# Designing a minibinder for primosomal replication protein N

The target is primosomal replication protein N from Betaproteobacteria.

Target sequence: MDTNRLTLTGVVAELEALRYTPAGVPLVGLRIRHESQQIEAGAARRVNVEMAAVAIGEMAQRISALPSGSRISVEGFLARKSQQSYQIVLHICSLKTV

Starting binder: MSEWERRLLRLKRQLDGEAIQRFYDEHLPVLRSIIENSPQPGDREKAQAIFRDLRAVFPGLSRERLEDVYMELWDIALLRYADEQR

This is the structural model for those sequences.
Amino acid sequence: MDTNRLTLTGVVAELEALRYTPAGVPLVGLRIRHESQQIEAGAARRVNVEMAAVAIGEMAQRISALPSGSRISVEGFLARKSQQSYQIVLHICSLKTV
Amino acid sequence: MSEWERRLLRLKRQLDGEAIQRFYDEHLPVLRSIIENSPQPGDREKAQAIFRDLRAVFPGLSRERLEDVYMELWDIALLRYADEQR
């Protein structure tokens, strides 16, 4: 079936406070600032991007505890921010501090 | 007008405006306390109580709509708090 996995390394730029779903599941939003140089069609390209991300449950608790400016490596999947939005958010499934 | 004020106004137009305003004013201190001090023991239970209270005020709303309103109130409180920190 279709795959949907994204890995990204960057710095936590903005970290929201925890909030909770009606079922009591913790949820946190953040932005990850990424900078790199990539090879595209044989040429070097500088890449700067700030990625909106979200985490739920135990991952939300781990992310909420990160120090300001932490450098992290994450893996997750992309989805719309909401059914009514064209904006894309990374749902974080794994995390490493780097 | 700030973004949190616009969103609250929009919510008031979608629902009984007096009821939602009273609900927001009544529960803002708890939401704010969670935002300022997160994470603390009991935060989950406090948040769940807010949802139960919301359900009691709007018993005719579908579960889905009620959950959307609950999450919107969180967003409004978060945006308001962020504005106050500037």

All structures here, and all verdicts on whether binding rises, falls or holds, come from computation rather than measurement.

## Helices 3 and 4 along target residues R19 to G24

In helix 4 of the binder, Y70 hydrogen-bonds to the backbone of target Y20 and lies against Y20, T21 and P22, while L78 rests on target R19. What happens with the replacements Y70G and L78Y?

Computed binding goes down, so the starting binder remains the working design. G70 has no lasting contact, and Y78 meets target E16 instead of R19. Binder W74 loses its hydrogen bond to the target's Y20 backbone. Glycine removes both a ring and a hydroxyl, and favors helices poorly, though either replacement could contribute.

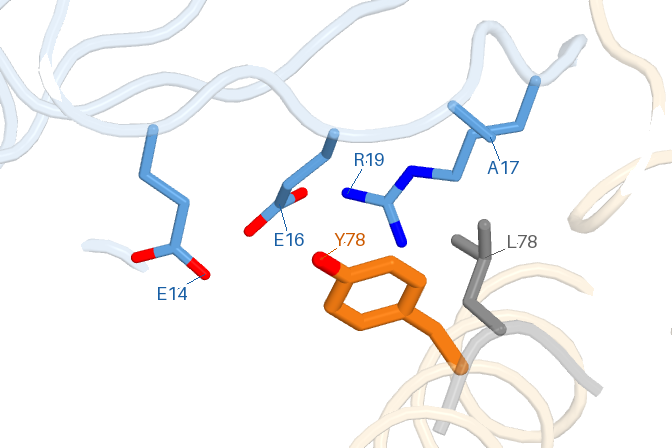
L78Y near target E14, E16, A17 and R19, with the old side chain gray, the new one orange and target residues blue. Each close-up shows one of several predicted models, with close polar atoms joined by dashes; the text follows the consensus of the predictions, so the two can differ.

Binder Q48, in helix 3, touches target A23 and G24 and hydrogen-bonds to the A23 backbone. How does Q48V fare alongside Y70L, which swaps the tyrosine spanning target Y20 to P22 for leucine?

Predicted affinity is much lower. V48 only grazes target P22, A23 and G24, and L70 retains just P22. Both side chains probably fall short of the surface their predecessors covered.

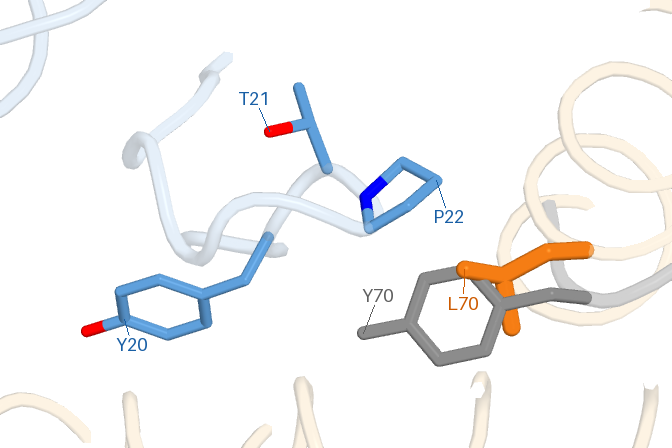
Y70L beside target Y20, T21 and P22.

What if those same two binder contacts are changed with Q48V and Y70V?

Computed binding again drops sharply. V48 hardly reaches the target, and V70 touches only P22. Nonpolar character alone seems insufficient at position 70, since valine lacks tyrosine's reach and cannot bond to the target's backbone through its side chain.

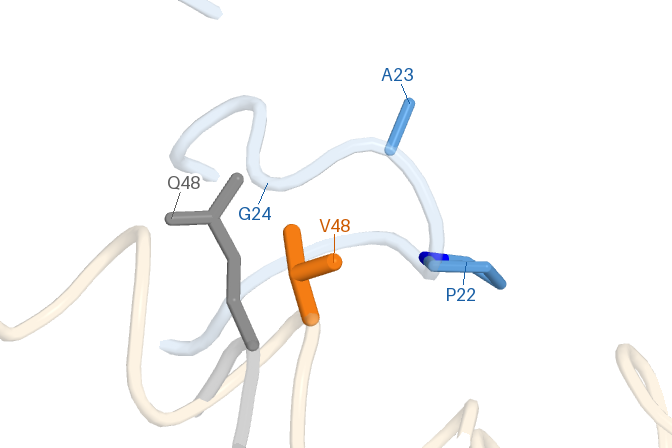
Q48V beside target P22, A23 and G24.

## The surface facing target Y20 and P22

Binder I35, in helix 2, contacts target A17, and A47, in helix 3, sits against target Y20. What do I35N and A47D do?

The variant scores far below the working design, and the model cannot place it reliably on the target. There are no new contacts to interpret, but putting an amide and a charge into nonpolar contacts plausibly costs more in lost hydration than it returns.

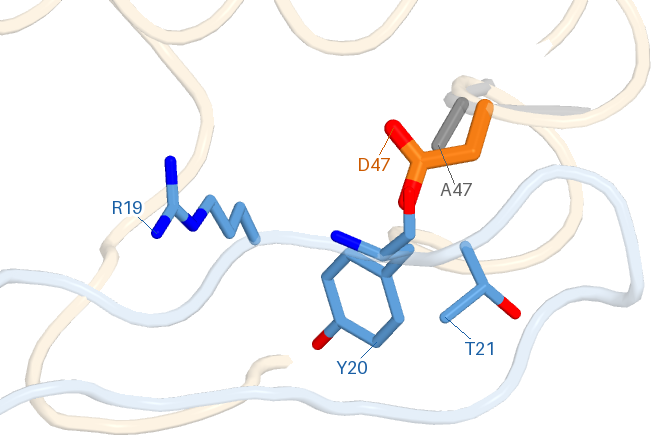
A47D near target R19, Y20 and T21, with the variant laid onto the earlier design's pose.

Binder F51 in helix 3 leans on target P22, and L78 on target R19. What follows from F51L with L78I?

Predicted binding is essentially unchanged, and the pair is not kept. L51 and I78 retain the same partners. Binder S38 picks up target L18 and binder M71 picks up R19 and T21, while binder Q48 loses A23. Both sites appear to tolerate these modest hydrophobic exchanges.

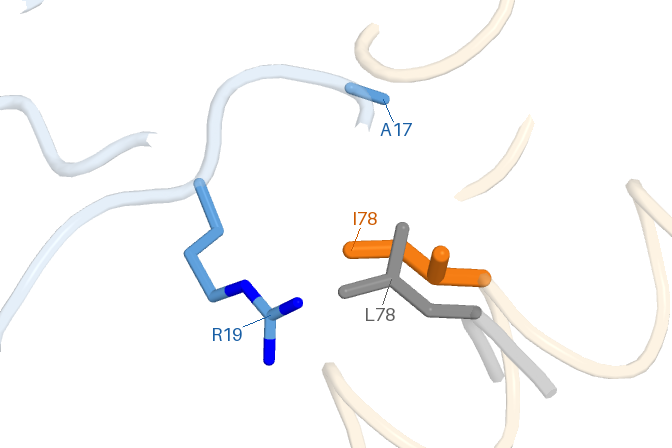
L78I beside target A17 and R19.

Return to binder Q48, beside target A23 and G24, and Y70, across target Y20 to P22. How does Q48V perform with Y70M?

Predicted affinity is lower, though by less than with leucine or valine at 70. V48 again makes only glancing contact, and M70 merely brushes target P22. Since Q48V is common to all three, methionine is the milder replacement. Its flexibility may help, but the contacts do not explain the difference.

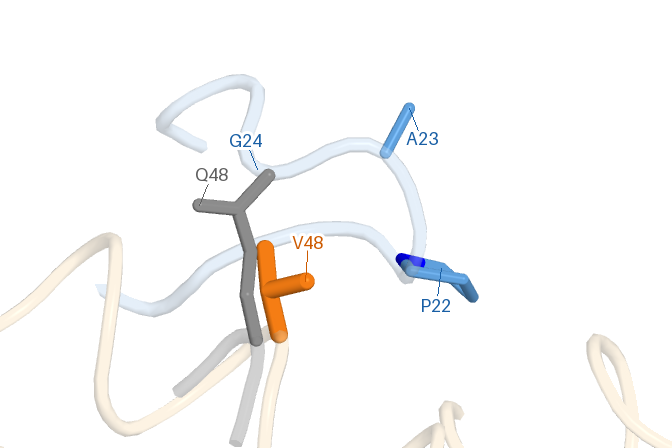
Q48V near target P22, A23 and G24.

Binder D43 and A47 both touch target Y20 from helix 3. What is the effect of D43F and A47W?

Computed binding falls steeply, and no dependable bound arrangement emerges. Aromatic rings can stack with tyrosine, but they need room. Two large rings, one replacing a mere methyl group, probably crowd target Y20.

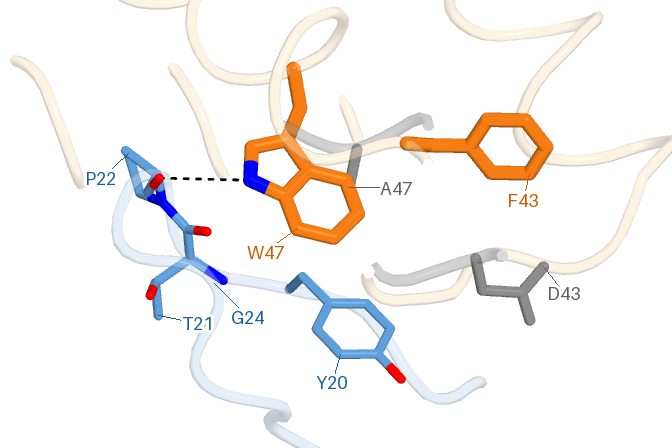
A47W and D43F near target Y20, T21, P22 and G24.

Now take binder A47, against target Y20, and Q48, against target A23 and G24. What comes of A47S with Q48L?

Predicted binding is improved, and this becomes the working design. S47 stays against target Y20, L48 lies on G24, and binder S38 gains a hydrogen bond to the backbone of target L18. The hydrogen bond from position 48 is gone, as is W74's bond to target Y20, and binder D43 and Y70 pack less against Y20. Serine is probably small enough to fit, and leucine may cover the exposed glycine better than valine could, but this round cannot divide the credit.

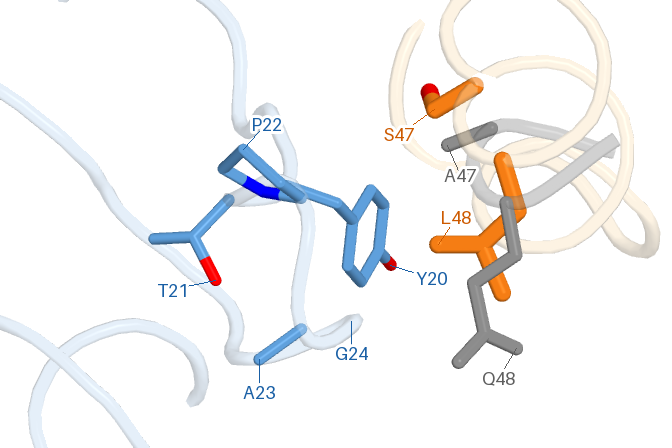
Q48L and A47S beside target Y20, T21, P22, A23 and G24.

## Helix 4 and its neighbors

In the working design, Y70 still bonds to the backbone of target Y20 and touches T21 and P22, and L78 still meets target R19. How do Y70F and L78Q compare?

The pair scores below the working design. F70 keeps only target P22 and Q78 shifts to target E16, although binder S47 gains a hydrogen bond to the Y20 backbone. The missing hydroxyl and the lost nonpolar contact with R19 are both plausible causes.

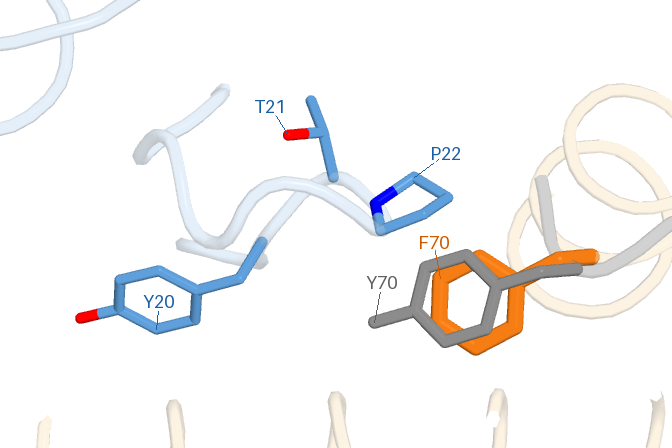
Y70F beside target Y20, T21 and P22.

Binder W74 lies against target R19, one helical turn from Y70 and its bond to the target's backbone. What does Y70F do together with W74H?

Predicted affinity is far lower, and the binder's position becomes uncertain. The previous round also carried Y70F and fell less, which casts suspicion on W74H. Histidine offers an arginine much less flat surface than tryptophan does.

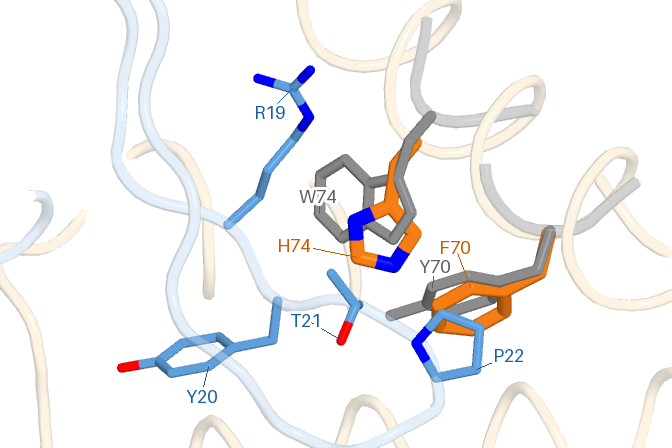
Y70F and W74H near target R19, Y20, T21 and P22.

Two binder leucines, L48 and L78, touch target G24 and R19 respectively. What results from L48K and L78Q?

Computed binding goes down. K48 still reaches target G24 and binder D43 regains Y20, but Q78 again trades R19 for E16. Glutamine at 78 may be the recurring problem, while lysine at 48 brings a charge with no evident partner.

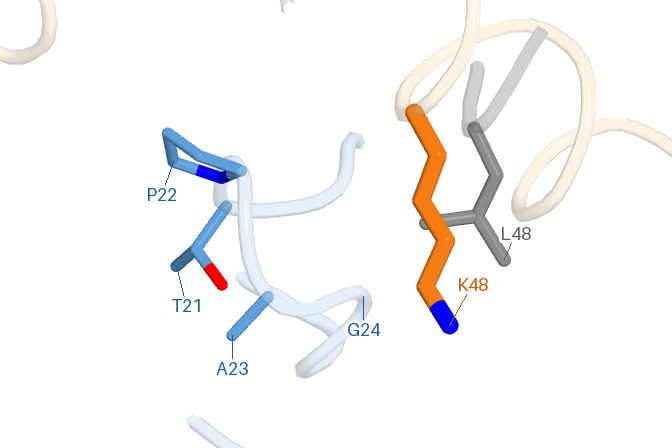
L48K beside target T21, P22, A23 and G24.

Binder A82, farther along helix 4, has no regular partner on the target, whereas W74 rests on target R19. What about W74H with A82K?

Predicted binding is greatly reduced, with no trustworthy model of the complex. W74H has now accompanied a large fall with two different partners, which suggests that the broad tryptophan ring matters. The round says little about K82 itself.

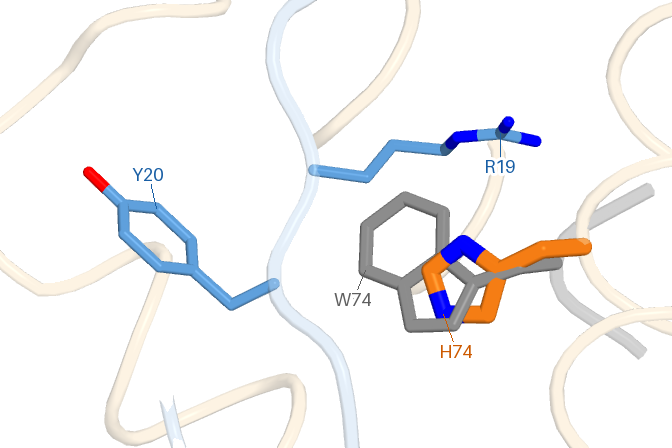
W74H near target R19 and Y20.

Binder D43 now only skims target Y20, and F51 lies on target P22. Where do D43E and F51W leave the design?

They score below the working design. E43 still just skims Y20 and W51 still meets P22, so the contacts offer no clear explanation. Tryptophan may be too bulky for a site that accepts phenylalanine and leucine.

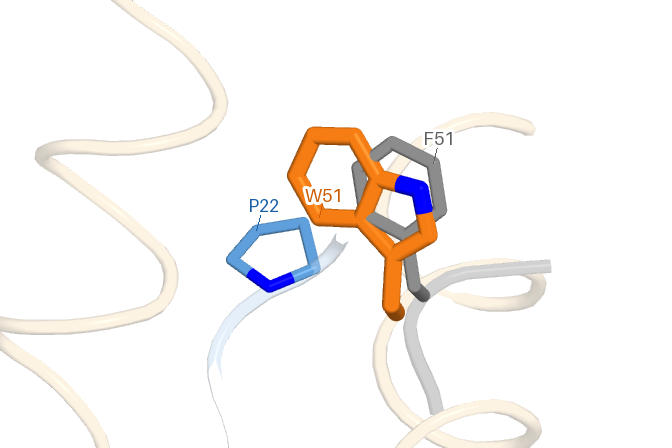
F51W beside target P22.

Consider again binder Y70, bonded to the target's Y20 backbone, and L78, against target R19. How does the design respond to Y70E and L78F?

Computed binding goes far down, and the model settles on no convincing placement. Glutamate would put a charge against target T21 and P22, and it has no hydroxyl to donate a hydrogen bond. A rigid ring at 78 may add to the difficulty.

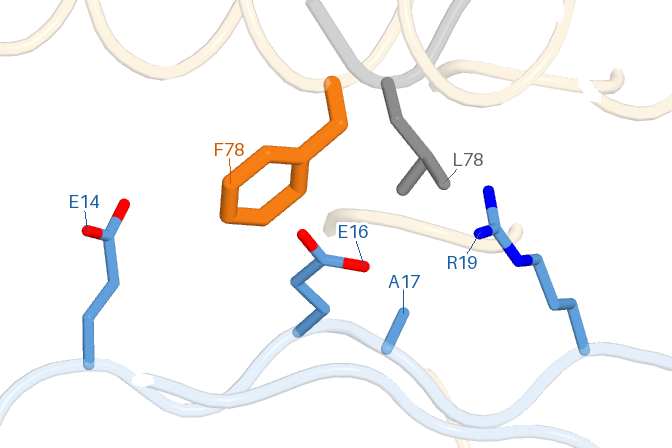
L78F near target E14, E16, A17 and R19.

Binder E67, in helix 4, touches target P22. What happens when E67R is combined with L78Y at the contact with target R19?

Predicted affinity is much lower. R67 still touches P22, while Y78 moves to target E16, as it did in the first round. Leaving R19 may hurt, and so may the charge reversal, but these contacts do not account for so large a drop.

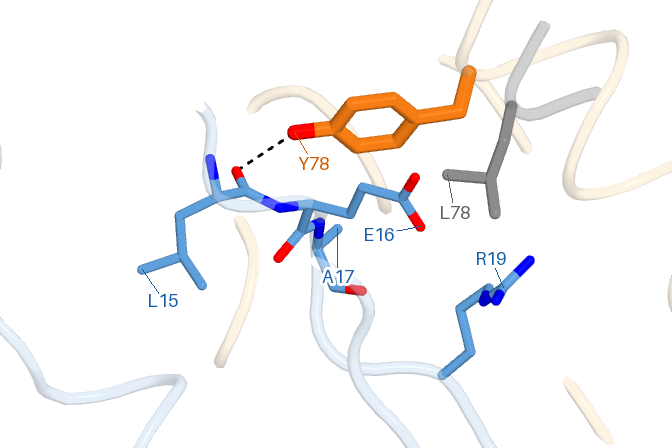
L78Y near target L15, E16, A17 and R19.

## The rim of the interface and the contacts around target G24

Binder S38, in a loop, hydrogen-bonds to the backbone of target L18, and S47 sits against target Y20. What do S38G and S47A change?

Predicted binding holds about level, and the working design keeps both serines. G38 loses its hold on the target, A47 still touches Y20, and binder D43 and L48 add contacts with target Y20 and A23. Neither hydroxyl seems essential. This hints that Q48L supplied the earlier gain, although it was never tried alone.

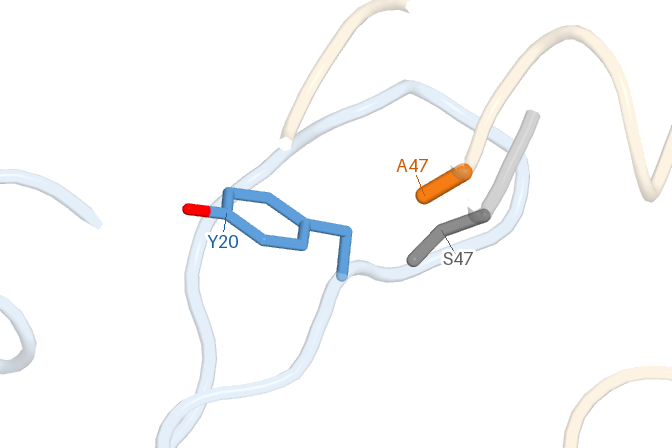
S47A beside target Y20.

Neither binder S33, in helix 2, nor A82, in helix 4, makes a persistent contact with the target. What is the result of S33E and A82K?

Computed binding goes up, and both replacements enter the working design. K82 forms a salt bridge with target E14, while E33 remains out of contact. The new charge pair is the likeliest reason, though an indirect effect of E33 cannot be excluded. The result also supports blaming W74H for the earlier fall with A82K.

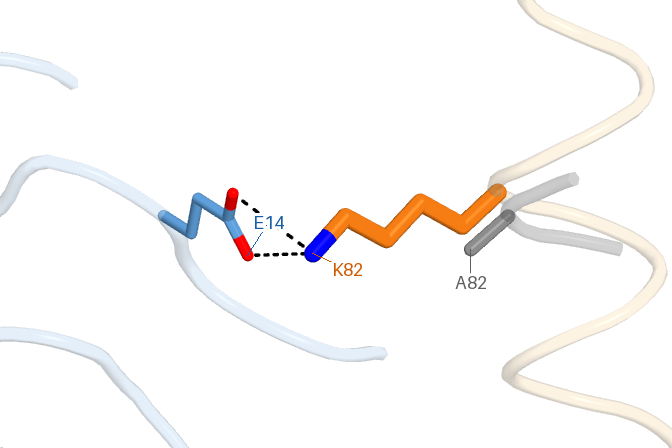
A82K beside target E14.

Binder R44, in helix 3, touches target Y20 and G24 and hydrogen-bonds to the G24 backbone, while L48 also lies on G24. How do R44K and L48K fare?

Predicted binding is reduced. K44 keeps both neighbors but loses the hydrogen bond, K48 only grazes target P22, A23 and G24, and binder S47 loses Y20. Lysine preserves arginine's charge, but probably cannot reproduce the reach and bonding geometry of its guanidinium group. L48K may share the blame.

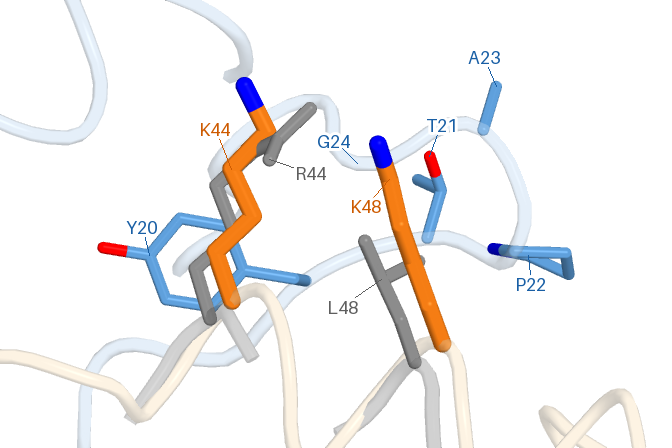
R44K and L48K near target Y20, T21, P22, A23 and G24.

Binder I34, in helix 2, lightly touches target L18. What if I34T accompanies R44K, at the residue bonded to the target's G24 backbone?

The variant scores below the working design. T34 is as marginal a contact as I34, and K44 again lacks the hydrogen bond. A new salt bridge between binder D75 and target K81 does not make up the difference. The repeated loss points toward R44K, although threonine could also unsettle helix 2.

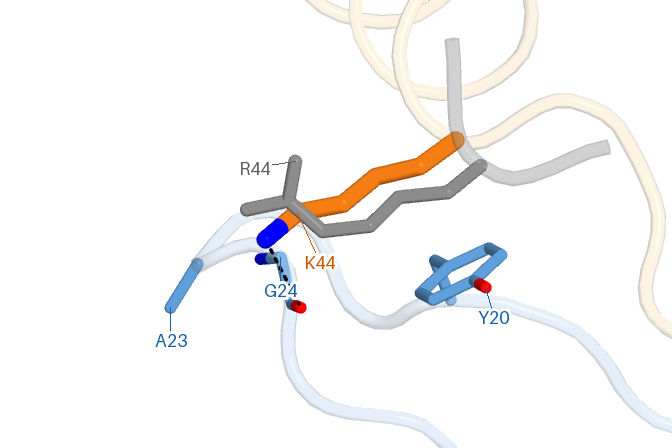
R44K beside target Y20, A23 and G24.

## The whole interface

The best design carries S33E, A47S, Q48L and A82K. Its predicted affinity is higher than the starting binder's, and its interface is modelled with confidence.

Final binder: MSEWERRLLRLKRQLDGEAIQRFYDEHLPVLREIIENSPQPGDREKSLAIFRDLRAVFPGLSRERLEDVYMELWDIALLRYKDEQR

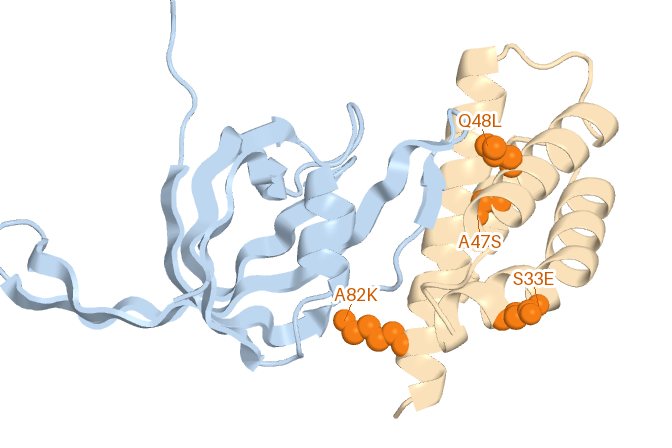
The final complex, with the target pale blue, the binder pale orange and side chains that differ from the start shown as orange spheres.

The predictions favor a binder that grips target residues R19 to G24 with helices 3 and 4. Because replacements came in pairs, the preferences at single positions are inferences. Binder Y70 and R44 appear to anchor the target's backbone at Y20 and G24, and every variant that replaced either one scores lower. Target R19 is best met by the broad ring of binder W74, a salt bridge from D75, and leucine or isoleucine at 78.

Against target Y20, binder position 47 favors a small, uncharged side chain, either alanine or serine. Leucine at 48 suits target G24, and phenylalanine or leucine at 51 suits target P22. At the rim, lysine at 82 pairs with target E14. Binder I35 and E67, touching target A17 and P22, are best retained on this limited evidence.

The predictions argue against bulk or charge at binder position 47, valine or lysine at 48, tryptophan at 51, histidine at 74, and aromatic or polar residues at 78. Even the seemingly conservative R44K and Y70F are disfavored, probably because each gives up a hydrogen bond to the target's backbone.